# Designing a minibinder for human Glutaredoxin-3

The target is a glutaredoxin domain of human Glutaredoxin-3.

Target sequence: ERLKVLTNKASVMLFMKGNKQEAKCGFSKQILEILNSTGVEYETFDILEDEEVRQGLKAYSNWPTYPQLYVKGELVGGLDIVKELKENGELLPILRGEN

Starting binder sequence: MKEELKKLLEIVSEKRKIVFKILAILDELDDILYEKGENEELKIVYKLRKIFDKIFRKYMKMEKIIEKLIQ

Predicted structure:
């Protein structure tokens, strides 16, 4: 279905408020900064532009907030989890799909 | 024992669903306040979001633990 297609659109897929050039929330801005620091290629989807996706993805993932980071179509989490993974040294292996 | 664990799971699940709703409202307020540039209100929303994000994660973890015990 459409949500499964979108979450699998790229190996690393970020659903966020805004885009790579302009985050429109502090949480989305911080996760962009973290991802950019890794050098990993990723794609974004601006959920402010598509209310159906915004609301649908909350139900699809059982995750009520943005940003939402997906790797190989599976939810990794939002900013708090990504920060934790970075602090633990686990972020890059997960972004590469090595978990 | 399994009946008591099922009751506990139901209670924890209901609390997670309440926290889900709280977070969804905070998420809606986030972009509204961000657009307006209302820094003081946004700081409050960010504080609340951080608190409820942690609570939400704990309830999800508790649900998984209880589910494994039932199996």
């Amino acid at each position: 279905e459409r949500l499964k297609v979108l979450t699998n659109k790229a190996s690393v897929m970020l659903f966020m408020k805004g885009n790579k050039q302009e985050a429109k929330c502090g949480f989305s801005k911080q996760i962009l900064e973290i991802l950019n620091s890794t050098g990993v290629e990723y794609e974004t989807f601006d959920i402010l532009e598509d209310e159906e996706v915004r609301q649908g993805l909350k139900a699809y993932s059982n995750w009520p907030t943005y940003p939402q980071l997906y790797v190989k179509g599976e939810l990794v989490g939002g900013l708090d989890i990504v920060k934790e993974l970075k602090e633990n040294g686990e972020l890059l292996p997960i972004l590469r799909g090595e978990n | 024992m399994k009946e008591e664990l099922k009751k506990l799971l139901e209670i924890v699940s209901e609390k997670r669903k309440i926290v889900f709703k709280i977070l969804a409202i905070l998420d809606e307020l986030d972009d509204i306040l961000y657009e307006k540039g209302e820094n003081e209100e946004l700081k409050i929303v960010y504080k609340l979001r951080k608190i409820f994000d942690k609570i939400f994660r704990k309830y999800m973890k508790m649900e998984k633990i209880i589910e494994k015990l039932i199996q």

However plausible they look, all structures and binding effects here are computed, not measured.

## 1. R16Q/D31T/R49M/D53T

How does R16Q/D31T/R49M/D53T affect the starting binder's predicted binding strength?

Prediction: Binding strength increases, and this variant becomes the current lead. Binder Thr31 replaces aspartate's salt bridges to target Lys17 and Arg54 with hydrogen bonds. Binder Met49 keeps arginine's packing against target Phe27 and Thr65 without its hydrogen bonds, while binder Gln16 grazes target Asn62. D53T removes a negative charge near target Asp80 and adds contact with target Trp63. Relieving that repulsion may help, but no swap is tested alone.

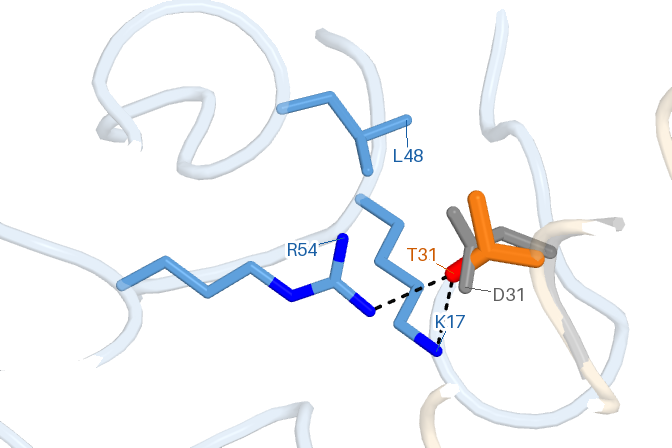
D31T beside target Lys17, Leu48 and Arg54, with the old side chain gray, the new one orange and target residues blue. Each close-up shows one of several predicted models, with close polar atoms joined by dashes; the text goes by what most predictions agree on, which may be fewer bonds.

## 2. Y34H

Is modelled binding lost with Y34H?

Prediction: Yes, binding declines, so the current lead stays. Both rings rest against target Lys24 and Cys25, but histidine shifts a hydrogen bond from the target's Ala23 backbone to its Lys24 backbone. Elsewhere, binder Asp27 loses its salt bridge to target Lys58. The smaller ring may seat the first helix less well.

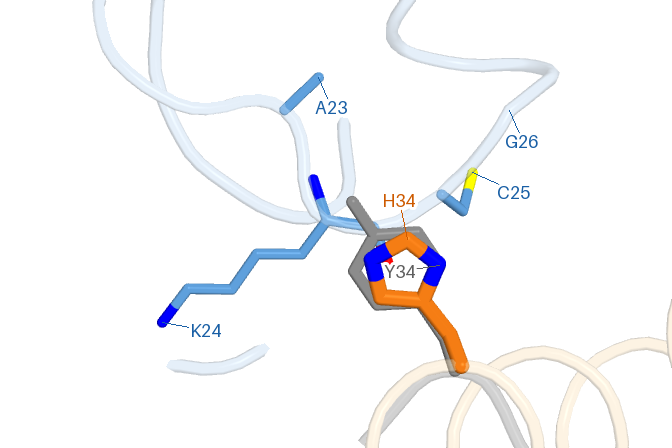
Y34H beside target Ala23, Lys24, Cys25 and Gly26.

## 3. E10K/F20H/A24S

Would you expect E10K/F20H/A24S to make this a weaker binder?

Prediction: Not weaker, just about equivalent, and the swaps are set aside. Binder His20 gives up phenylalanine's packing against target Lys58 and Trp63 but hydrogen-bonds to the Lys58 backbone. Binder Ser24 also bonds to that lysine, while binder Lys10 makes no lasting contact. The polar gains may offset the lost packing.

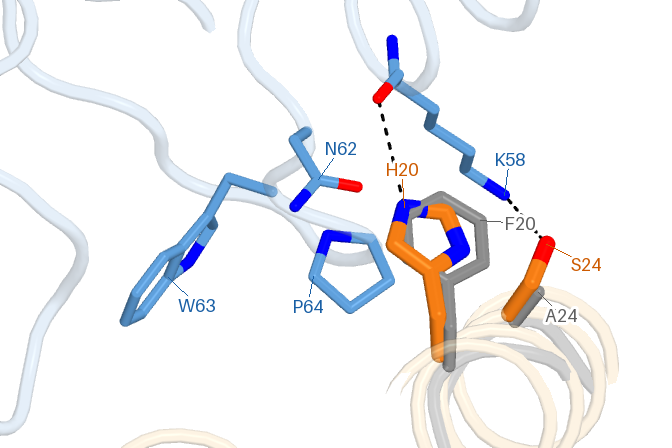
F20H/A24S beside target Lys58, Asn62, Trp63 and Pro64.

## 4. E28W/D30T/T31E

What does E28W/D30T/T31E do to computed binding strength?

Prediction: It falls sharply, and the current lead stands. Binder Trp28 only brushes target Arg54, where glutamate formed salt bridges to both Arg54 and Lys58. Binder Thr30 trades a salt bridge to target Lys17 for a hydrogen bond. Binder Glu31 pairs with target Arg54, but binder Asp27 loses its links to target Arg54, Lys58 and the Tyr66 backbone. Disruption of this charged network probably explains the drop.

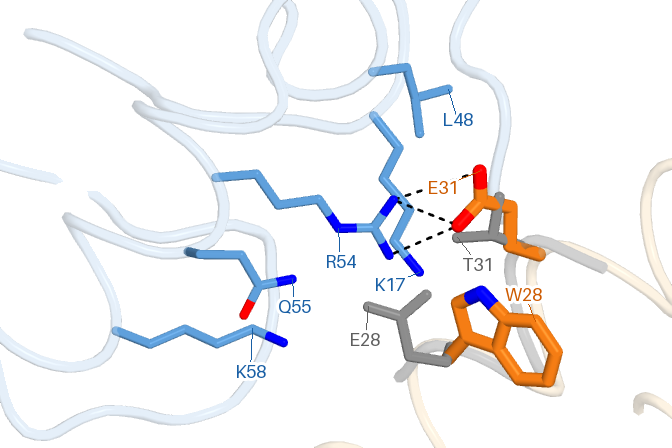
E28W/T31E beside target Lys17, Leu48, Arg54, Gln55 and Lys58.

## 5. E28D/D30Q

Does E28D/D30Q cost the design any predicted binding?

Prediction: No, it gains slightly and becomes the current lead. Binder Asp28 keeps the salt bridges to target Arg54 and Lys58, loses a hydrogen bond to target Gln55, and no longer sits near the like-charged target Glu51. Binder Gln30 exchanges the salt bridge to target Lys17 for a hydrogen bond, and also reaches the target's Lys24 backbone and Cys25. Either swap could supply the gain.

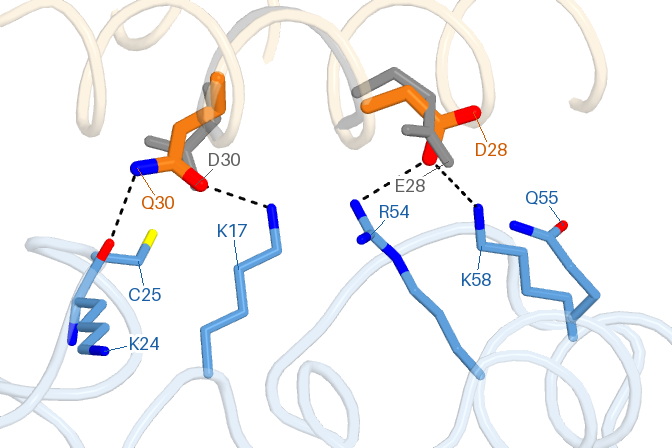
E28D/D30Q beside target Lys17, Lys24, Cys25, Arg54 and Lys58.

## 6. F20L/Q30Y/Y46H/K50V

Is F20L/Q30Y/Y46H/K50V predicted to give a weaker binder?

Prediction: Yes, a far weaker one, and it is discarded. Binder Leu20 loses contact with target Lys58 and Trp63. Binder Tyr30 bonds to the target's Gly26 backbone instead of its Lys17 and Lys24, while binder His46 loses target Cys25 and Gly26. Binder Val50 touches target Phe27, as lysine did. The losses may add up, but their shares cannot be separated.

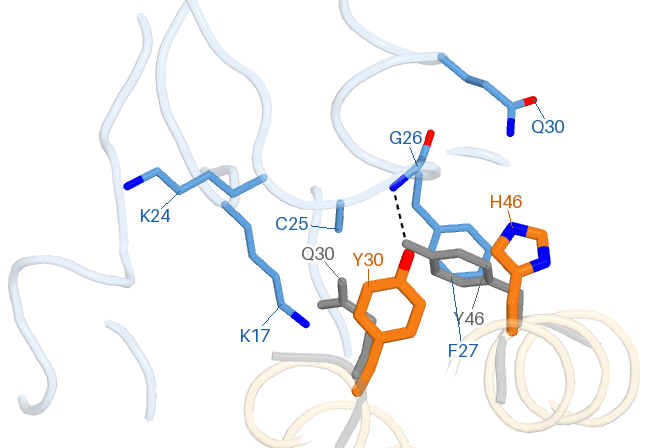
Q30Y/Y46H beside target Lys17, Lys24, Cys25, Gly26 and Phe27.

## 7. M60L

What is the impact of M60L on modelled binding strength?

Prediction: It increases slightly, so Leu60 joins the current lead. On the binder's second helix, methionine lay against target Trp63, whereas leucine only skims that ring and target Asn62. The gain belongs to this swap, although the contacts do not explain it.

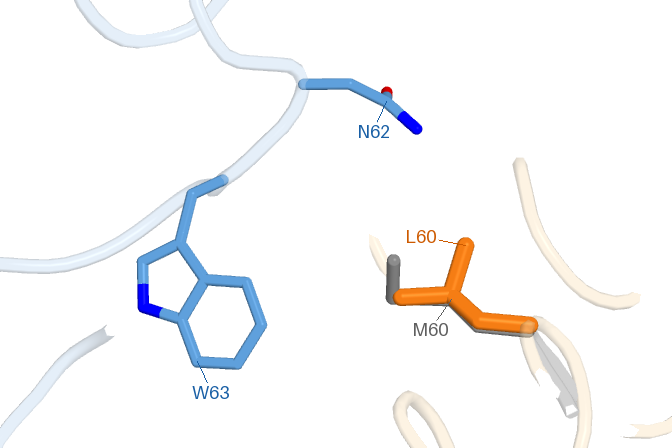
M60L beside target Asn62 and Trp63.

## 8. K61R

Is computed binding lost with K61R?

Prediction: No, it is preserved, and the current lead keeps Lys61. Neither side chain makes steady contact with the target, and both are positive, which fits the lack of effect.

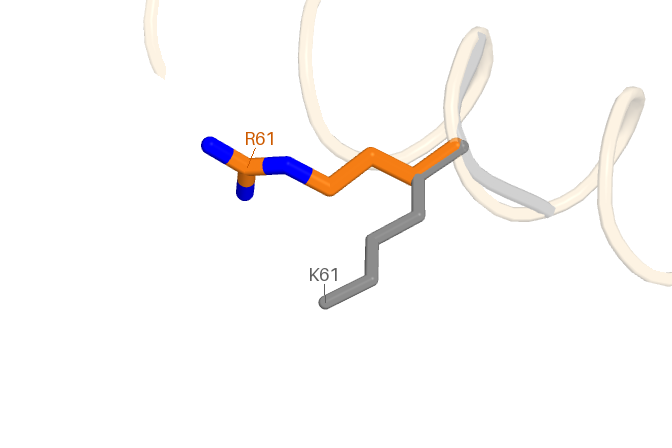
K61R, with no target residue close enough to be drawn.

## 9. Q30E/Y34A

Should Q30E/Y34A be expected to weaken the binder?

Prediction: Yes, it binds more weakly, and neither swap is kept. Binder Glu30 forms a salt bridge with target Lys17 but loses the hydrogen bond to the target's Lys24 backbone. Binder Ala34 scarcely reaches that loop and loses tyrosine's bond to target Ala23. Together with Y34H, this suggests that the tyrosine is useful.

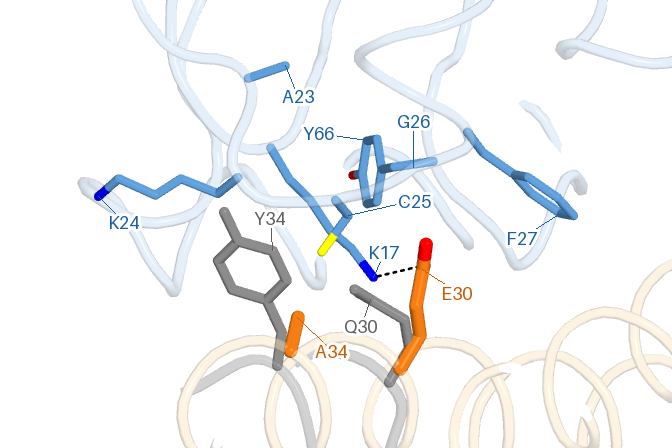
Q30E/Y34A beside target Lys17, Ala23, Lys24 and Cys25.

## 10. Y46T/M49N

How does predicted binding strength respond to Y46T/M49N?

Prediction: It decreases, leaving the current lead in place. Both new side chains still touch target Phe27, but binder Thr46 loses target Cys25 and Gly26, and binder Asn49 loses target Thr65. Binder Gln30 also loses its contacts. A short, polar asparagine may suit this patch less well than methionine, though the paired swaps leave the cause open.

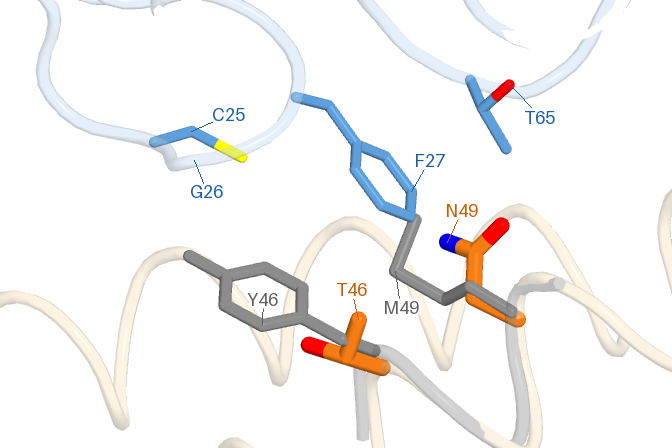
Y46T/M49N beside target Cys25, Gly26, Phe27 and Thr65.

## 11. K2S/Q30N/Y46N

Does modelled binding suffer with K2S/Q30N/Y46N?

Prediction: No, it holds about level, and the current lead is unchanged. Binder Asn30 retains only the hydrogen bond to target Lys17, and binder Asn46 only the contact with target Phe27. Binder position 2 has no steady contact either way. Binder Tyr34 now meets target Cys25, perhaps compensating for the shorter side chains.

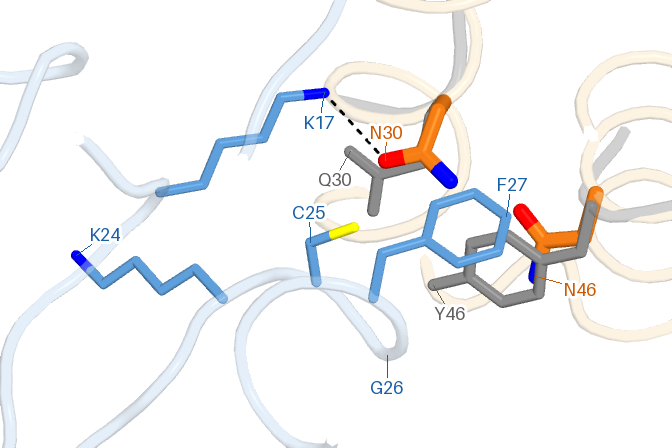
Q30N/Y46N beside target Lys17, Lys24, Cys25, Gly26 and Phe27.

## 12. Y46N/K64R

Does Y46N/K64R make the predicted binding weaker?

Prediction: Not weaker, just comparable, and the swaps are not carried forward. Binder Asn46 again keeps target Phe27 while losing target Cys25 and Gly26, and binder Tyr34 again picks up that cysteine. Binder position 64 engages the target neither before nor after. The ring at binder position 46 appears dispensable.

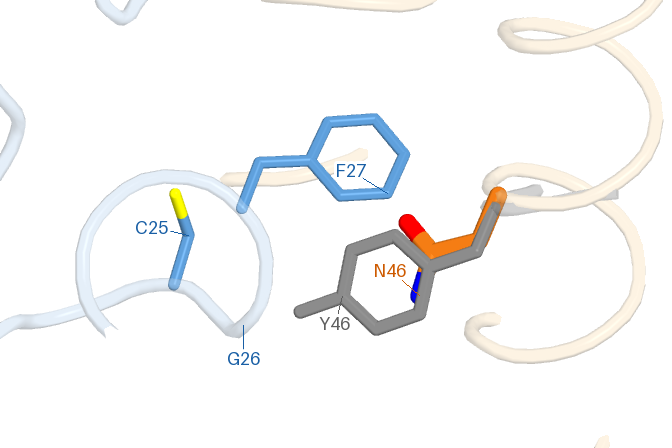
Y46N beside target Cys25, Gly26 and Phe27.

## 13. M49Y

What effect does M49Y have on computed binding strength?

Prediction: It decreases greatly, so Met49 stays. Binder Tyr49 keeps contact with target Phe27 and Thr65 and adds hydrogen bonds to the target's Thr65 and Tyr66 backbone, while binder Tyr34 loses its bond to target Ala23. These contacts do not explain so large a fall. The rigid ring may fit poorly, or burying its hydroxyl may cost more than the new bonds repay.

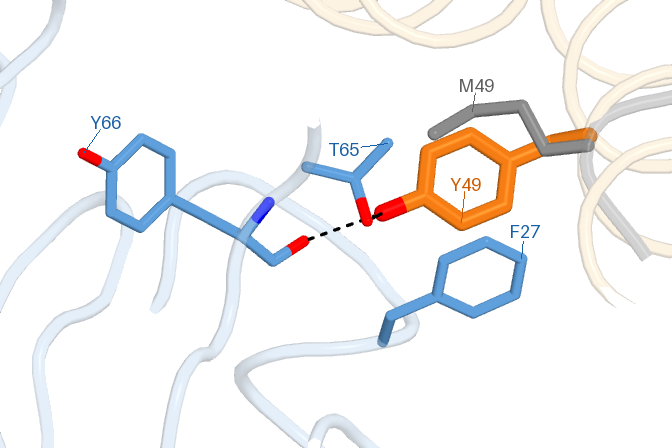
M49Y beside target Phe27, Thr65 and Tyr66.

## 14. F20H/A24S/E40K

Is predicted binding lost with F20H/A24S/E40K?

Prediction: No, it improves, and this variant becomes the current lead. Binder His20 loses target Trp63 but bonds to the backbone of target Lys58, this time keeping its packing against that residue. Binder Ser24 bonds to the same lysine, and binder Asp27 regains its salt bridge to target Arg54. Binder Lys40 has no steady contact. F20H/A24S made little difference in variant 3, so the gain may depend on E40K or on the swaps adopted since.

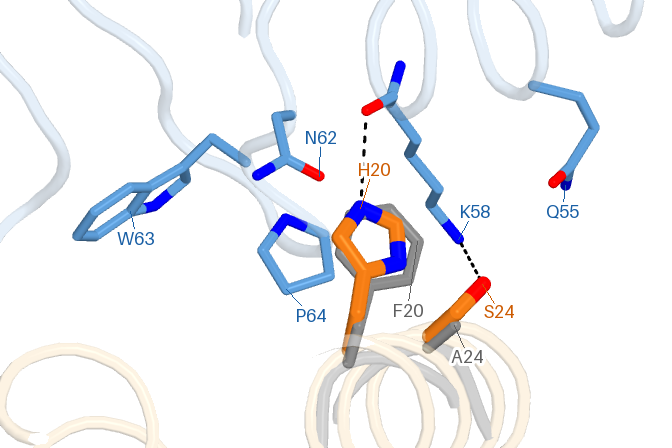
F20H/A24S beside target Gln55, Lys58, Asn62, Trp63 and Pro64.

## 15. Y46N

Would you expect Y46N alone to make a weaker binder?

Prediction: Not weaker, just about equal, and the current lead keeps Tyr46. Asparagine holds on to target Phe27 but gives up target Cys25 and the bond to the Gly26 backbone. Binder Tyr34 gains contact with target Cys25, and binder Thr53 with target Trp63. These gains may balance the losses, which include binder Asp27's links to target Arg54.

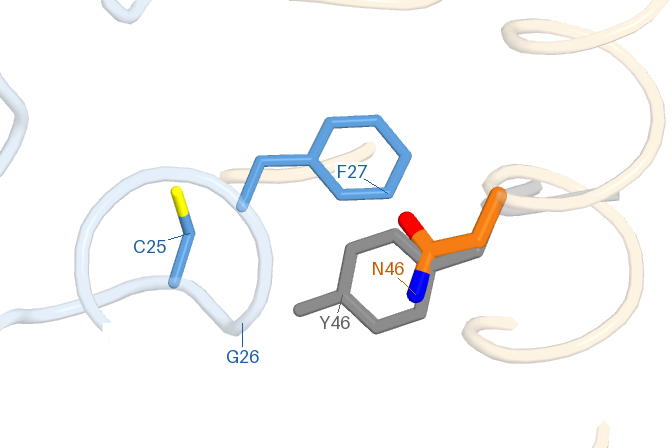
Y46N beside target Cys25, Gly26 and Phe27.

## What the predictions favor

Variant 14 is the best overall, with a confidently modelled interface and far better predicted binding than the start. It carries R16Q/F20H/A24S/E28D/D30Q/D31T/E40K/R49M/D53T/M60L.

Final binder sequence: MKEELKKLLEIVSEKQKIVHKILSILDDLQTILYEKGENKELKIVYKLMKIFTKIFRKYLKMEKIIEKLIQ

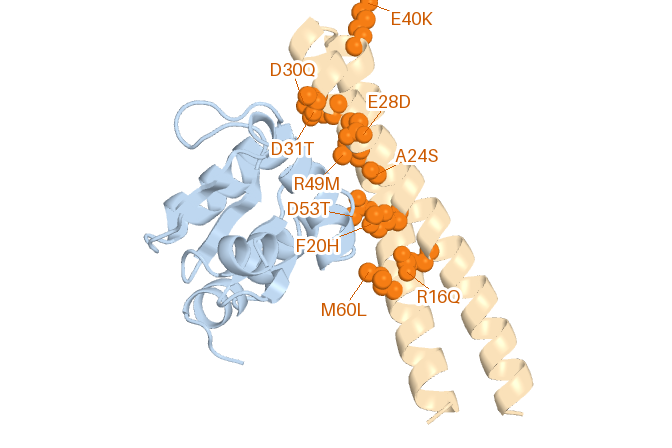
The final complex, with the target pale blue, the binder pale orange and side chains that differ from the start as orange spheres.

On the binder's first helix, the predictions favor short acids at 27 and 28 and neutral hydrogen-bonding side chains at 24, 30 and 31, facing target Lys17, Arg54 and Lys58. They also favor a ring at binder position 20, histidine in the best design. Binder Leu23 covers target Pro64 and Thr65, and binder Tyr34 lies against the target's Lys24 loop.

On the second helix, they favor flexible, nonpolar Met49 against target Phe27 and Thr65, an uncharged residue at 53 near target Asp80, and, slightly, leucine at 60. Binder position 46 accepts tyrosine or asparagine. Binder Phe56 and Arg57 meet target Trp63, with the arginine also pairing with target Asp80 and Glu84, although these two, like binder Leu23 and Asp27, are never varied.

The clearest swaps to avoid are tyrosine at binder position 49 and histidine at 34. Combinations that strip salt bridges from binder positions 27 and 28, or shed contacts at 20, 30 and 46 together, are also predicted to bind much more weakly.